# Single substitutions in a minibinder against a PqqD family protein

The target was a bacterial PqqD family protein, or possibly one domain of it. Its binding site combined a face of β-strands with an adjoining hydrophobic pocket between helices, bordered by charged residues.

Target sequence: MLSSKEAAPMYGSLSLSTRLQIPEGVVHRDLEGELVLLNLDTGIYFGLDPVGTRIWHLLETGRTLSQVVSMLLEEYDVTEAQGRQDLERFIGQMLEKGLIAIANETVS

Starting binder sequence: MSRRRRRRYRRFFIYEIPPEEFDEMAKKLKKATKRLREAKRGGEVSLAEALEDWLKELEKNFKFLRPAFRKAYEEAEREEEEQ

Predicted starting complex, target first:
């Protein structure tokens, strides 16, 4: 029950209340500080750099986007504005590539 | 002082690795990938077994795949900066 921004739309903007999950059709492996992902539905491989790998694992453990932003600001020398912007793009790309999915609704 | 500047920030990207860039070195990985995809879709091969095989092949081949991953990352970063 982490209290984050409530009831934000998922399209076109970062929704801090959106719950995300890793689809069963995605497998992954950490290799030398980076992450290799395979989308089993498409057969396409993807890679994540170290920061993206950290984010992936936060999402894998059920952290919200708000929690991901908080960890970025605490662990990396990034401004909130830049971190949010990069996270929004990253999440959008992950959704588009089928590497994460919106959990069965973020109930308001 | 323990500050949030513990790690240097780099913009993070997802980058796609085309299978063609590692054809010869990745043949066994491609085969393991196909088996894993079939197992996921309810094939006869156990999903757990196919996953273990895939993980083993991935680890064996990572050092040969790393240049392709690096190249793809650099391209993604360049594309983002040039938009």
């Amino acid at each position: 029950m982490l209290s984050s921004k409530e009831a934000a739309p998922m399209y076109g903007s970062l929704s801090l209340s959106t719950r995300l999950q890793i689809p069963e059709g995605v497998v992954h492996r950490d290799l030398e500080g980076e992450l290799v992902l395979l989308n089993l539905d498409t057969g396409i491989y993807f890679g994540l750099d170290p920061v993206g790998t950290r984010i992936w694992h936060l999402l894998e453990t059920g952290r919200t986007l708000s929690q991901v932003v908080s960890m970025l600001l605490e662990e990396y020398d990034v401004t909130e504005a830049q971190g949010r912007q990069d996270l929004e793009r990253f999440i959008g790309q992950m959704l588009e590539k089928g590497l994460i999915a919106i959990a069965n609704e973020t109930v308001s | 002082m323990s500050r949030r500047r513990r790690r240097r920030y780099r913009r993070f990207f997802i980058y796609e690795i085309p299978p063609e860039e590692f054809d010869e070195m990745a043949k066994k990985l491609k085969k393991a990938t196909k088996r894993l995809r079939e197992a996921k879709r309810g094939g006869e091969v156990s999903l757990a077994e196919a996953l273990e095989d895939w993980l083993k092949e991935l680890e064996k081949n990572f050092k040969f795949l790393r240049p392709a991953f690096r190249k793809a990352y650099e391209e993604a970063e360049r594309e983002e900066e040039e938009q």

The 83-residue minibinder met this site with an extended N-terminal loop and its second and third helices. Each candidate carried one substitution and was compared with the incumbent, the best design up to that point. Nothing was assayed, and all structures and effects on binding were model predictions.

## 1. Glutamate 20 to leucine

The glutamate 20 to leucine variant showed a large predicted gain in affinity and became the incumbent. Neither side chain, in the binder's first helix, made steady contact with the target, and the binder's loop lost hydrogen bonds to target Asp49 and Asp77. The contacts did not explain the gain, although an effect on the binder's own fold was possible.

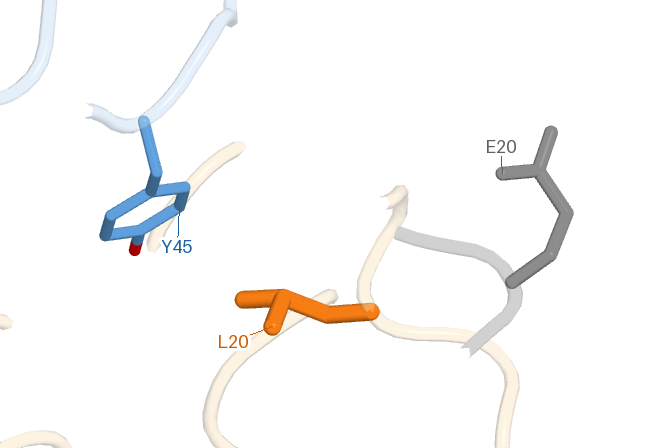
Glutamate 20 (gray) to leucine (orange), with target Tyr45 in blue and the old binder overlaid on the new pose. Dashes in these pictures mark polar contacts in a single prediction; the text goes by what most predictions agree on, which may be fewer bonds.

## 2. Leucine 36 to methionine

With leucine 36 changed to methionine, the binder was expected to bind less strongly, and leucine was retained. In the second helix, Leu36 rested against target Leu40, while methionine also reached target Val27. The wider reach brought no benefit, perhaps because a flexible side chain costs more to immobilize.

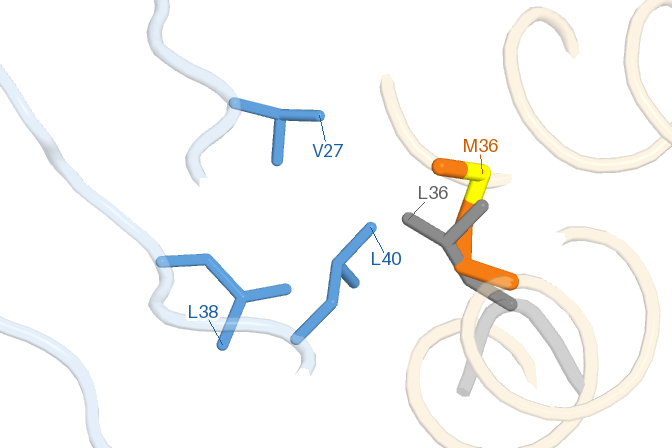
Leucine 36 to methionine, beside target Val27, Leu38 and Leu40.

## 3. Leucine 58 to alanine

The leucine 58 to alanine candidate probably bound less strongly, according to the model, and was dropped. From the third helix, Leu58 covered target Arg29, Leu31 and Val36, whereas alanine only grazed Leu31. Truncation likely left this patch underfilled, despite a new contact between binder Trp54 and target Arg29.

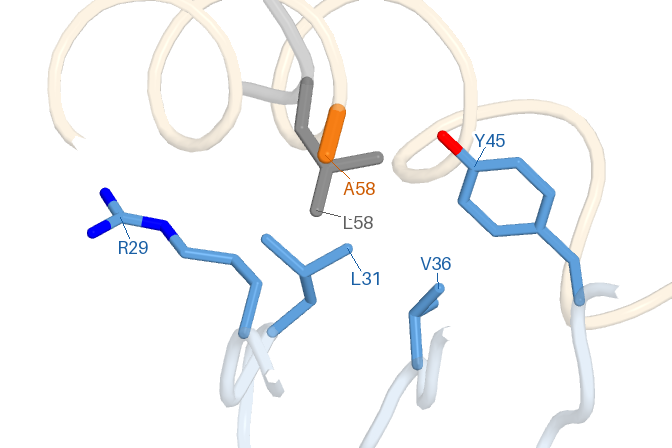
Leucine 58 to alanine, with target Arg29, Leu31, Val36 and Tyr45.

## 4. Phenylalanine 62 to tryptophan

After phenylalanine 62 to tryptophan, the modelled interface was plausibly as stable as before, so the incumbent stood. Phe62, in the binder's third helix, lay against target Leu31 and Glu32. Tryptophan kept both and added target Val36, suggesting room for a larger ring but little reward for it.

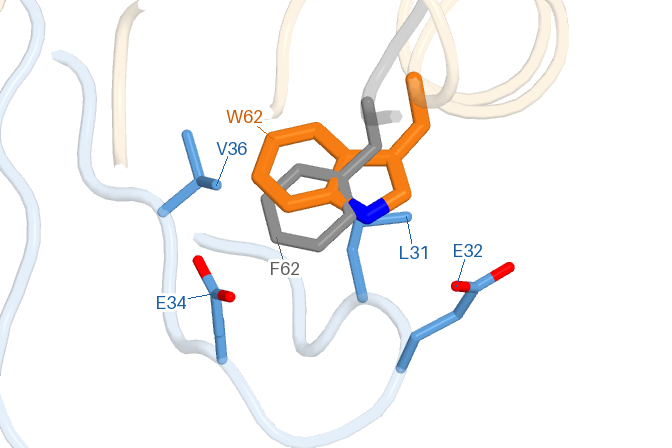
Phenylalanine 62 to tryptophan, near target Leu31, Glu32, Glu34 and Val36.

## 5. Isoleucine 17 to valine

Isoleucine 17 to valine was a predicted improvement on the incumbent and was carried forward. Both versions of this loop residue leaned on target Tyr45 and formed a main-chain hydrogen bond with it. Valine, one carbon smaller, gave up contact with target Phe46.

Nearby, binder Phe13 regained its backbone hydrogen bond to target Asp49, while binder Tyr15 lost a bond to target Glu34. The smaller β-branched residue may have let the loop settle more comfortably while staying extended.

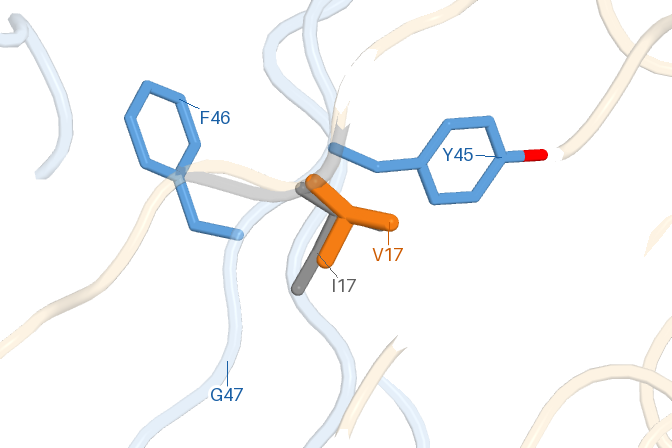
Isoleucine 17 to valine, alongside target Tyr45, Phe46 and Gly47.

## 6. Glutamate 80 to arginine

The glutamate 80 to arginine variant gave essentially no change in computed affinity and was not adopted. Near the end of the binder's third helix, Glu80 only brushed target Arg89 and Gln93, and arginine made similarly faint contact with target Asp49. In this pose, the charge reversal apparently had little to disrupt.

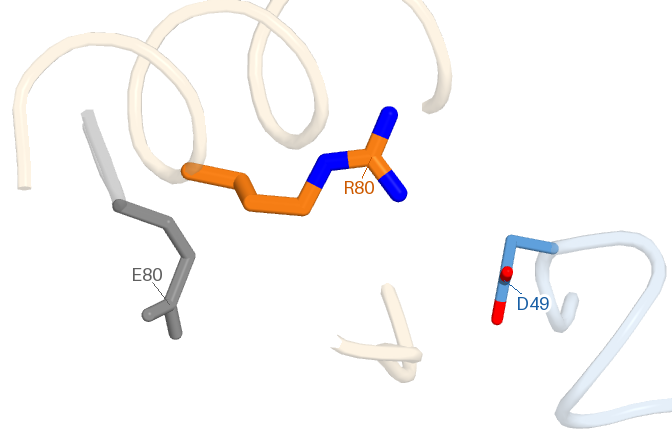
Glutamate 80 to arginine, with target Asp49 and the old binder superimposed on the new pose.

## 7. Tyrosine 15 to histidine

Changing tyrosine 15 to histidine was predicted to weaken binding, and tyrosine stayed. Histidine preserved this loop position's backbone pairing with target Gly47 and its contact with Gly47 and Leu48, even adding a hydrogen bond to Gly47. Elsewhere, a salt bridge formed with target Lys97 and another was lost at target Glu34. These mixed changes gave no clear cause, though the smaller, more polar ring may have fitted less well.

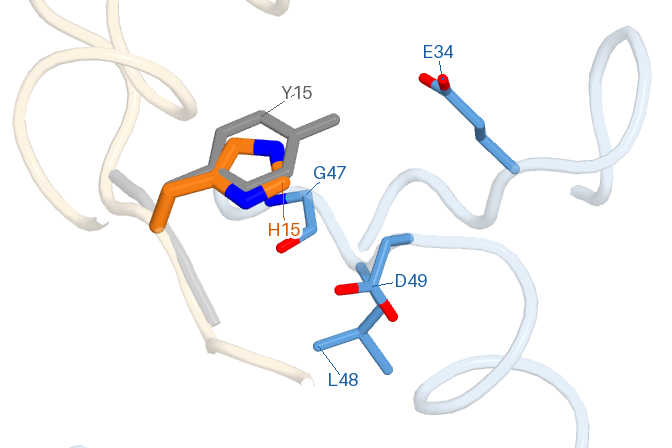
Tyrosine 15 to histidine, with target Glu34, Gly47, Leu48 and Asp49.

## 8. Phenylalanine 22 to leucine

The phenylalanine 22 to leucine candidate was modelled as a probably weaker binder and was set aside. Both side chains reached target Tyr45 from the first helix, and the only contact lost was between binder Arg37 and target Thr42. This left the decline largely unexplained.

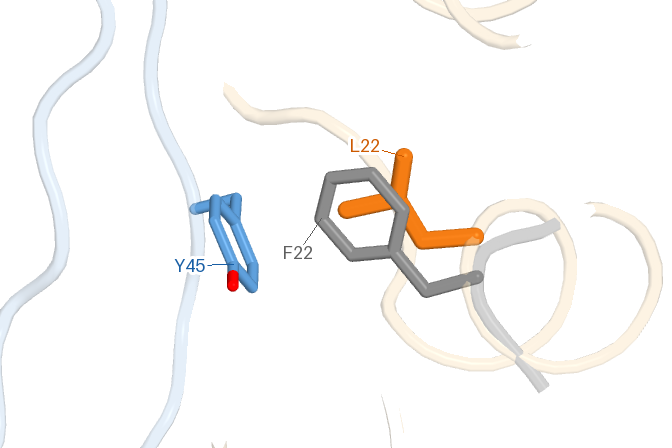
Phenylalanine 22 to leucine, next to target Tyr45.

## 9. Phenylalanine 62 to leucine

The interface after phenylalanine 62 to leucine was predicted to be less stable, and the incumbent remained. In that incumbent, Phe62 spanned target Leu31, Glu32, Glu34 and Val36, of which leucine kept only Leu31. Binder Leu58 also lost its hold on target Leu31 and Val36. Together with the tolerance for tryptophan, this suggested that a broad aromatic ring supported the surrounding packing.

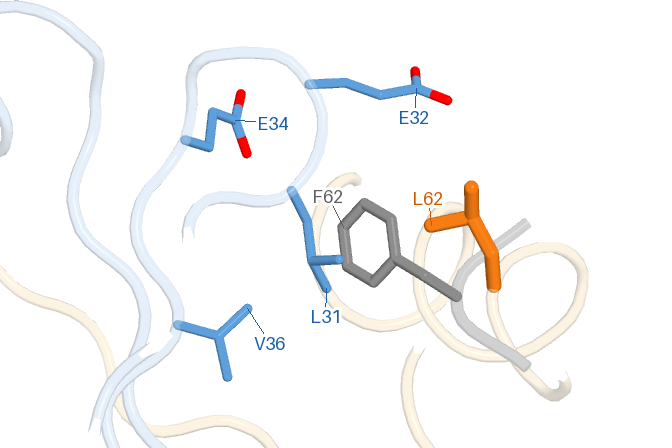
Phenylalanine 62 to leucine, near target Leu31, Glu32, Glu34 and Val36.

## 10. Isoleucine 14 to proline

Isoleucine 14 to proline improved on the incumbent in predicted binding and was adopted. Both residues touched target Gln93 and Lys97, but proline exchanged target Phe46, Leu48 and Leu99 for the helical residues Phe90 and Met94. Binder Tyr9 gained contact with target Asp86, although the loop lost backbone hydrogen bonds to target Asp49 and Arg89. Proline may have supplied a compact nonpolar surface while holding the loop near its bound shape.

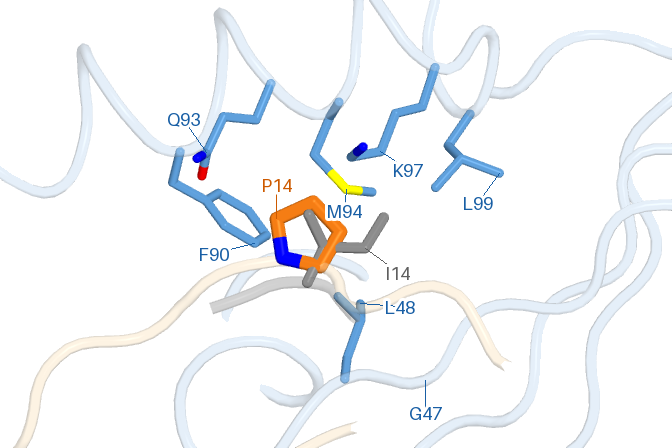
Isoleucine 14 to proline, among target Leu48, Phe90, Gln93, Met94, Lys97 and Leu99.

## 11. Tyrosine 15 to proline

The tyrosine 15 to proline variant suffered a large loss in predicted affinity and was discarded. Backbone pairing with target Gly47 and packing against Gly47 and Leu48 disappeared, leaving a glancing contact with target Gln93. The pose shifted, and binder Phe12 lost target Leu72, Asp86 and Leu87. Proline has no amide hydrogen to donate, so it likely broke the pairing that kept the loop in register.

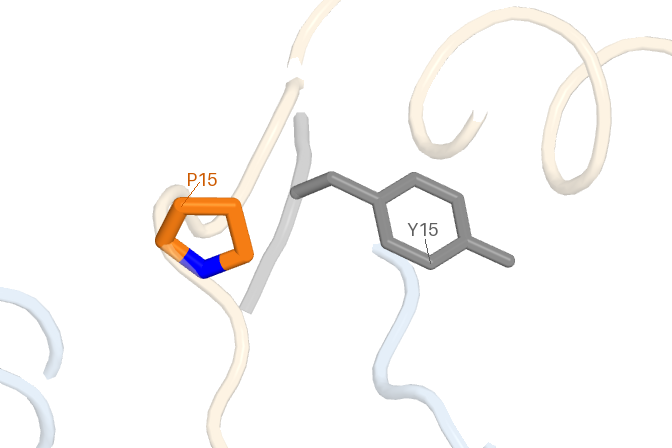
Tyrosine 15 to proline, with the old binder overlaid on the new pose and no target residue near enough to draw.

## 12. Arginine 7 to serine

With arginine 7 changed to serine, the binder was expected to bind about as strongly, and arginine was kept. In the loop, Arg7 formed main-chain hydrogen bonds with target Glu75 and Asp77 and lay against target Tyr76. Serine retained only the Asp77 bond, implying that the long side chain added little overall.

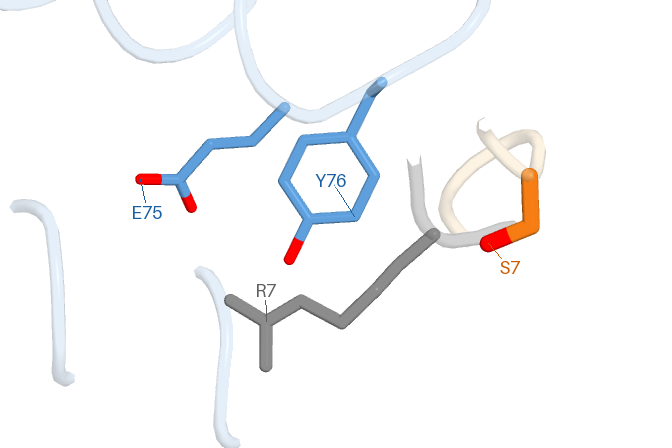
Arginine 7 to serine, beside target Glu75 and Tyr76.

## 13. Glutamate 16 to glycine

The glutamate 16 to glycine candidate probably bound far less strongly, by the model's estimate, and was rejected. Binder Glu16 lay across target Ile44 and Phe46, whereas glycine only skimmed target Tyr45 and Phe46. Binder Phe12 also lost target Leu87. Glutamate's methylene groups can cover nonpolar surface, and glycine likely both removed that cover and loosened the loop between two backbone-paired residues.

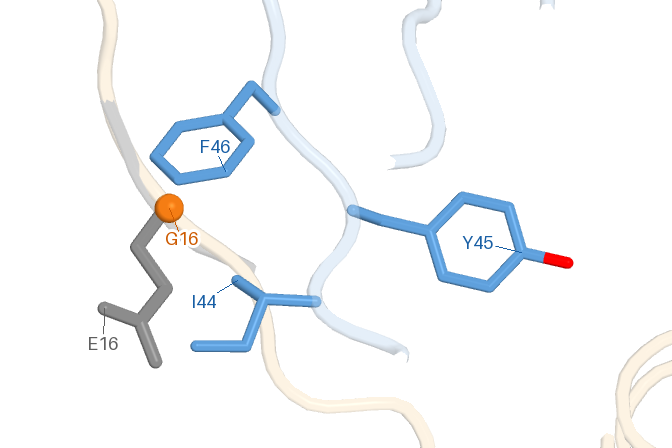
Glutamate 16 to glycine, with target Ile44, Tyr45 and Phe46.

## 14. Glutamate 59 to aspartate

Following glutamate 59 to aspartate, the computed interface was about as stable as before, leaving the incumbent in place. Both acids formed a salt bridge from the third helix to target Arg29, so the shorter side chain appeared sufficient.

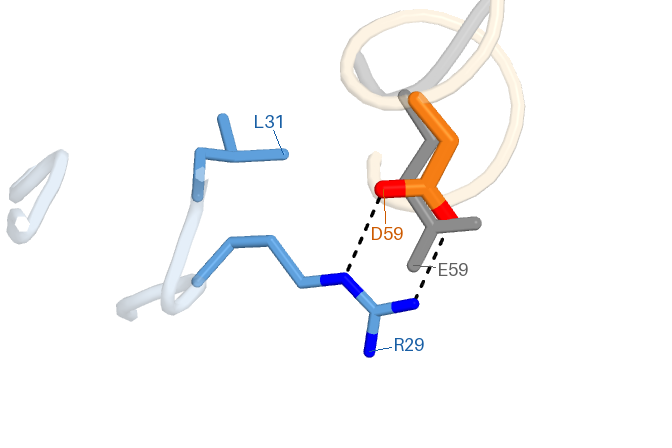
Glutamate 59 to aspartate, near target Arg29 and Leu31.

## 15. Phenylalanine 22 to glutamate

Phenylalanine 22 to glutamate was predicted to be roughly level with the incumbent and was not retained. Binder Phe22 touched target Tyr45, while glutamate had no lasting target contact. The ring's contact therefore seemed dispensable, and the earlier decline with leucine could not be attributed simply to losing an aromatic group.

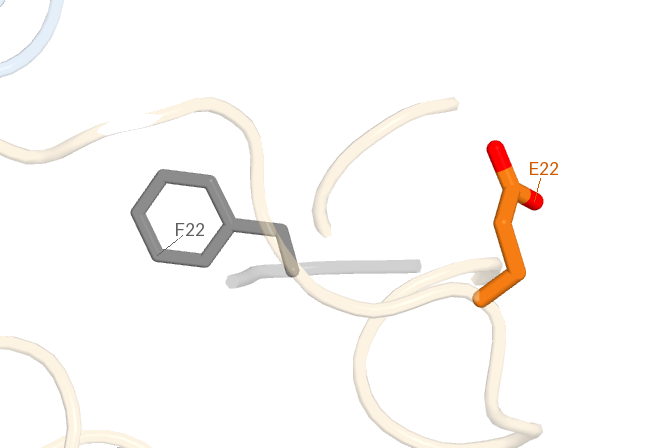
Phenylalanine 22 to glutamate, with the old binder superimposed on the new pose and no target residue close enough to show.

## 16. Tyrosine 15 to tryptophan

The tyrosine 15 to tryptophan variant showed a computed loss in affinity, so tyrosine remained. Tryptophan kept the backbone bond to target Gly47 and the packing against Gly47 and Leu48, and extended to target Asp49. Binder Phe22 lost target Tyr45, but that contact had appeared dispensable. As with histidine, intact pairing was not enough, which pointed to a preference for tyrosine's size and shape.

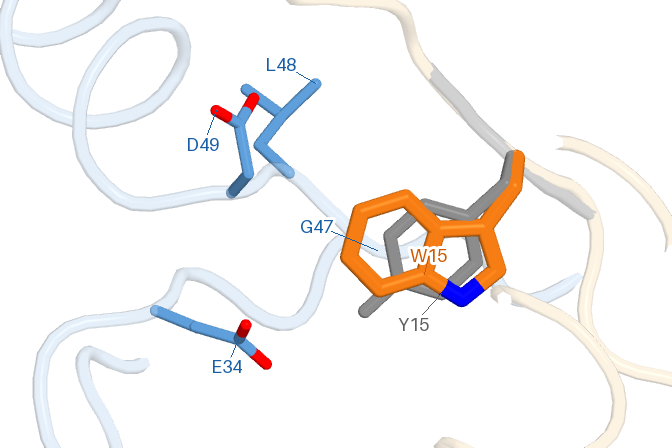
Tyrosine 15 to tryptophan, with target Glu34, Gly47, Leu48 and Asp49.

## 17. Glutamate 80 to arginine

Applied to the incumbent that now contained Pro14, glutamate 80 to arginine was predicted to weaken binding greatly and was rejected. Here binder Glu80 formed a salt bridge with target Arg89 and a hydrogen bond with target Gln93. Arginine kept the hydrogen bond but placed a positive charge beside Arg89.

The same substitution had been neutral in candidate 6, when Glu80 was scarcely engaged. Replacing an established attraction with repulsion likely accounted for the difference.

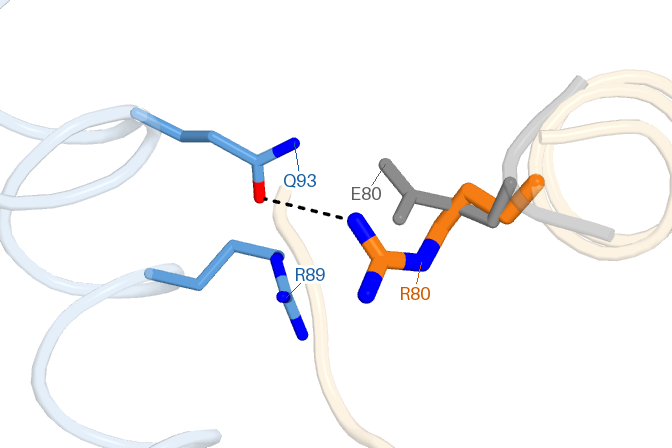
Glutamate 80 to arginine, beside target Arg89 and Gln93.

## 18. Arginine 6 to lysine

In the model, the arginine 6 to lysine candidate probably bound as strongly as the incumbent, which was kept. Both loop residues rested on target Glu75 and Tyr76. Arginine hydrogen-bonded to the target backbone at Tyr76 and Val78, whereas lysine did so at Leu73 and also touched Asp77. This surface seemed to accept either basic side chain.

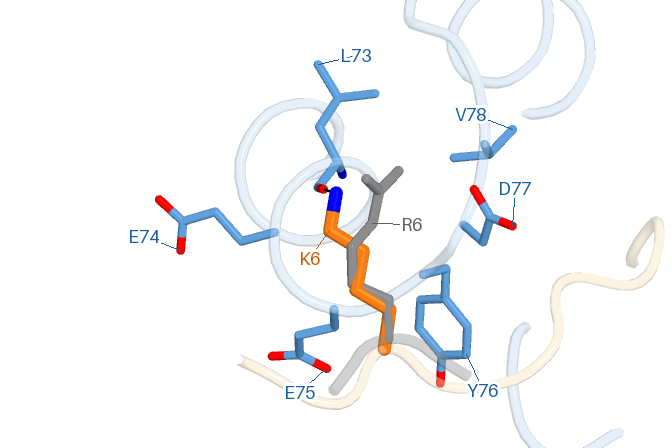
Arginine 6 to lysine, along target residues Leu73 to Val78.

## 19. Phenylalanine 62 to tryptophan

With phenylalanine 62 to tryptophan on the current incumbent, the predicted interface was about as stable as before, and phenylalanine stayed. As in candidate 4, tryptophan added target Val36 to the contacts with Leu31 and Glu32. The two aromatic residues thus appeared interchangeable in both backgrounds.

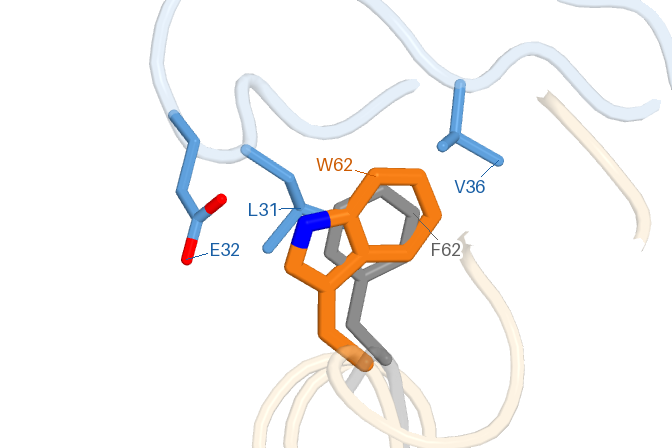
Phenylalanine 62 to tryptophan, with target Leu31, Glu32 and Val36.

## Final design

The best design combined glutamate 20 to leucine, isoleucine 17 to valine and isoleucine 14 to proline. Its predicted binding was far better than that of the starting design, and its interface was modelled with confidence.

Final binder sequence: MSRRRRRRYRRFFPYEVPPLEFDEMAKKLKKATKRLREAKRGGEVSLAEALEDWLKELEKNFKFLRPAFRKAYEEAEREEEEQ

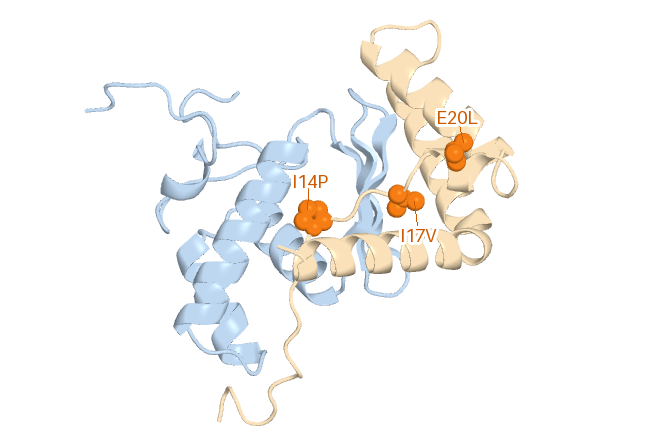
The final complex, with the target in pale blue, the binder in pale orange and the substituted side chains as orange spheres.

## What the target wants from a binder

The predictions favored an extended loop whose positions 15 and 17 paired with the backbone of target Gly47 and Tyr45. Among the residues tried, this loop did best with proline at 14, tyrosine at 15, glutamate at 16 to cover target Ile44 and Phe46, and the compact valine at 17. Binder Phe12 occupied the pocket between the target's helices, and binder Trp54 lay on its strands, although neither was varied.

In the binder's helices, the predictions favored leucine at 36 and 58 and a large aromatic residue at 62 against the nonpolar strand surface. Either acid served at 59 opposite target Arg29, and glutamate was preferred at 80 when it engaged target Arg89. Leucine at 20 was strongly favored for reasons the contacts did not reveal, while binder positions 6 and 7 tolerated the changes tried.

The changes most to avoid, by predicted binding, were proline at 15, glycine at 16 and a positive charge close to target Arg89. Smaller side chains at 58 and 62 were also disfavored, as were methionine at 36, leucine at 22, and histidine or tryptophan at 15.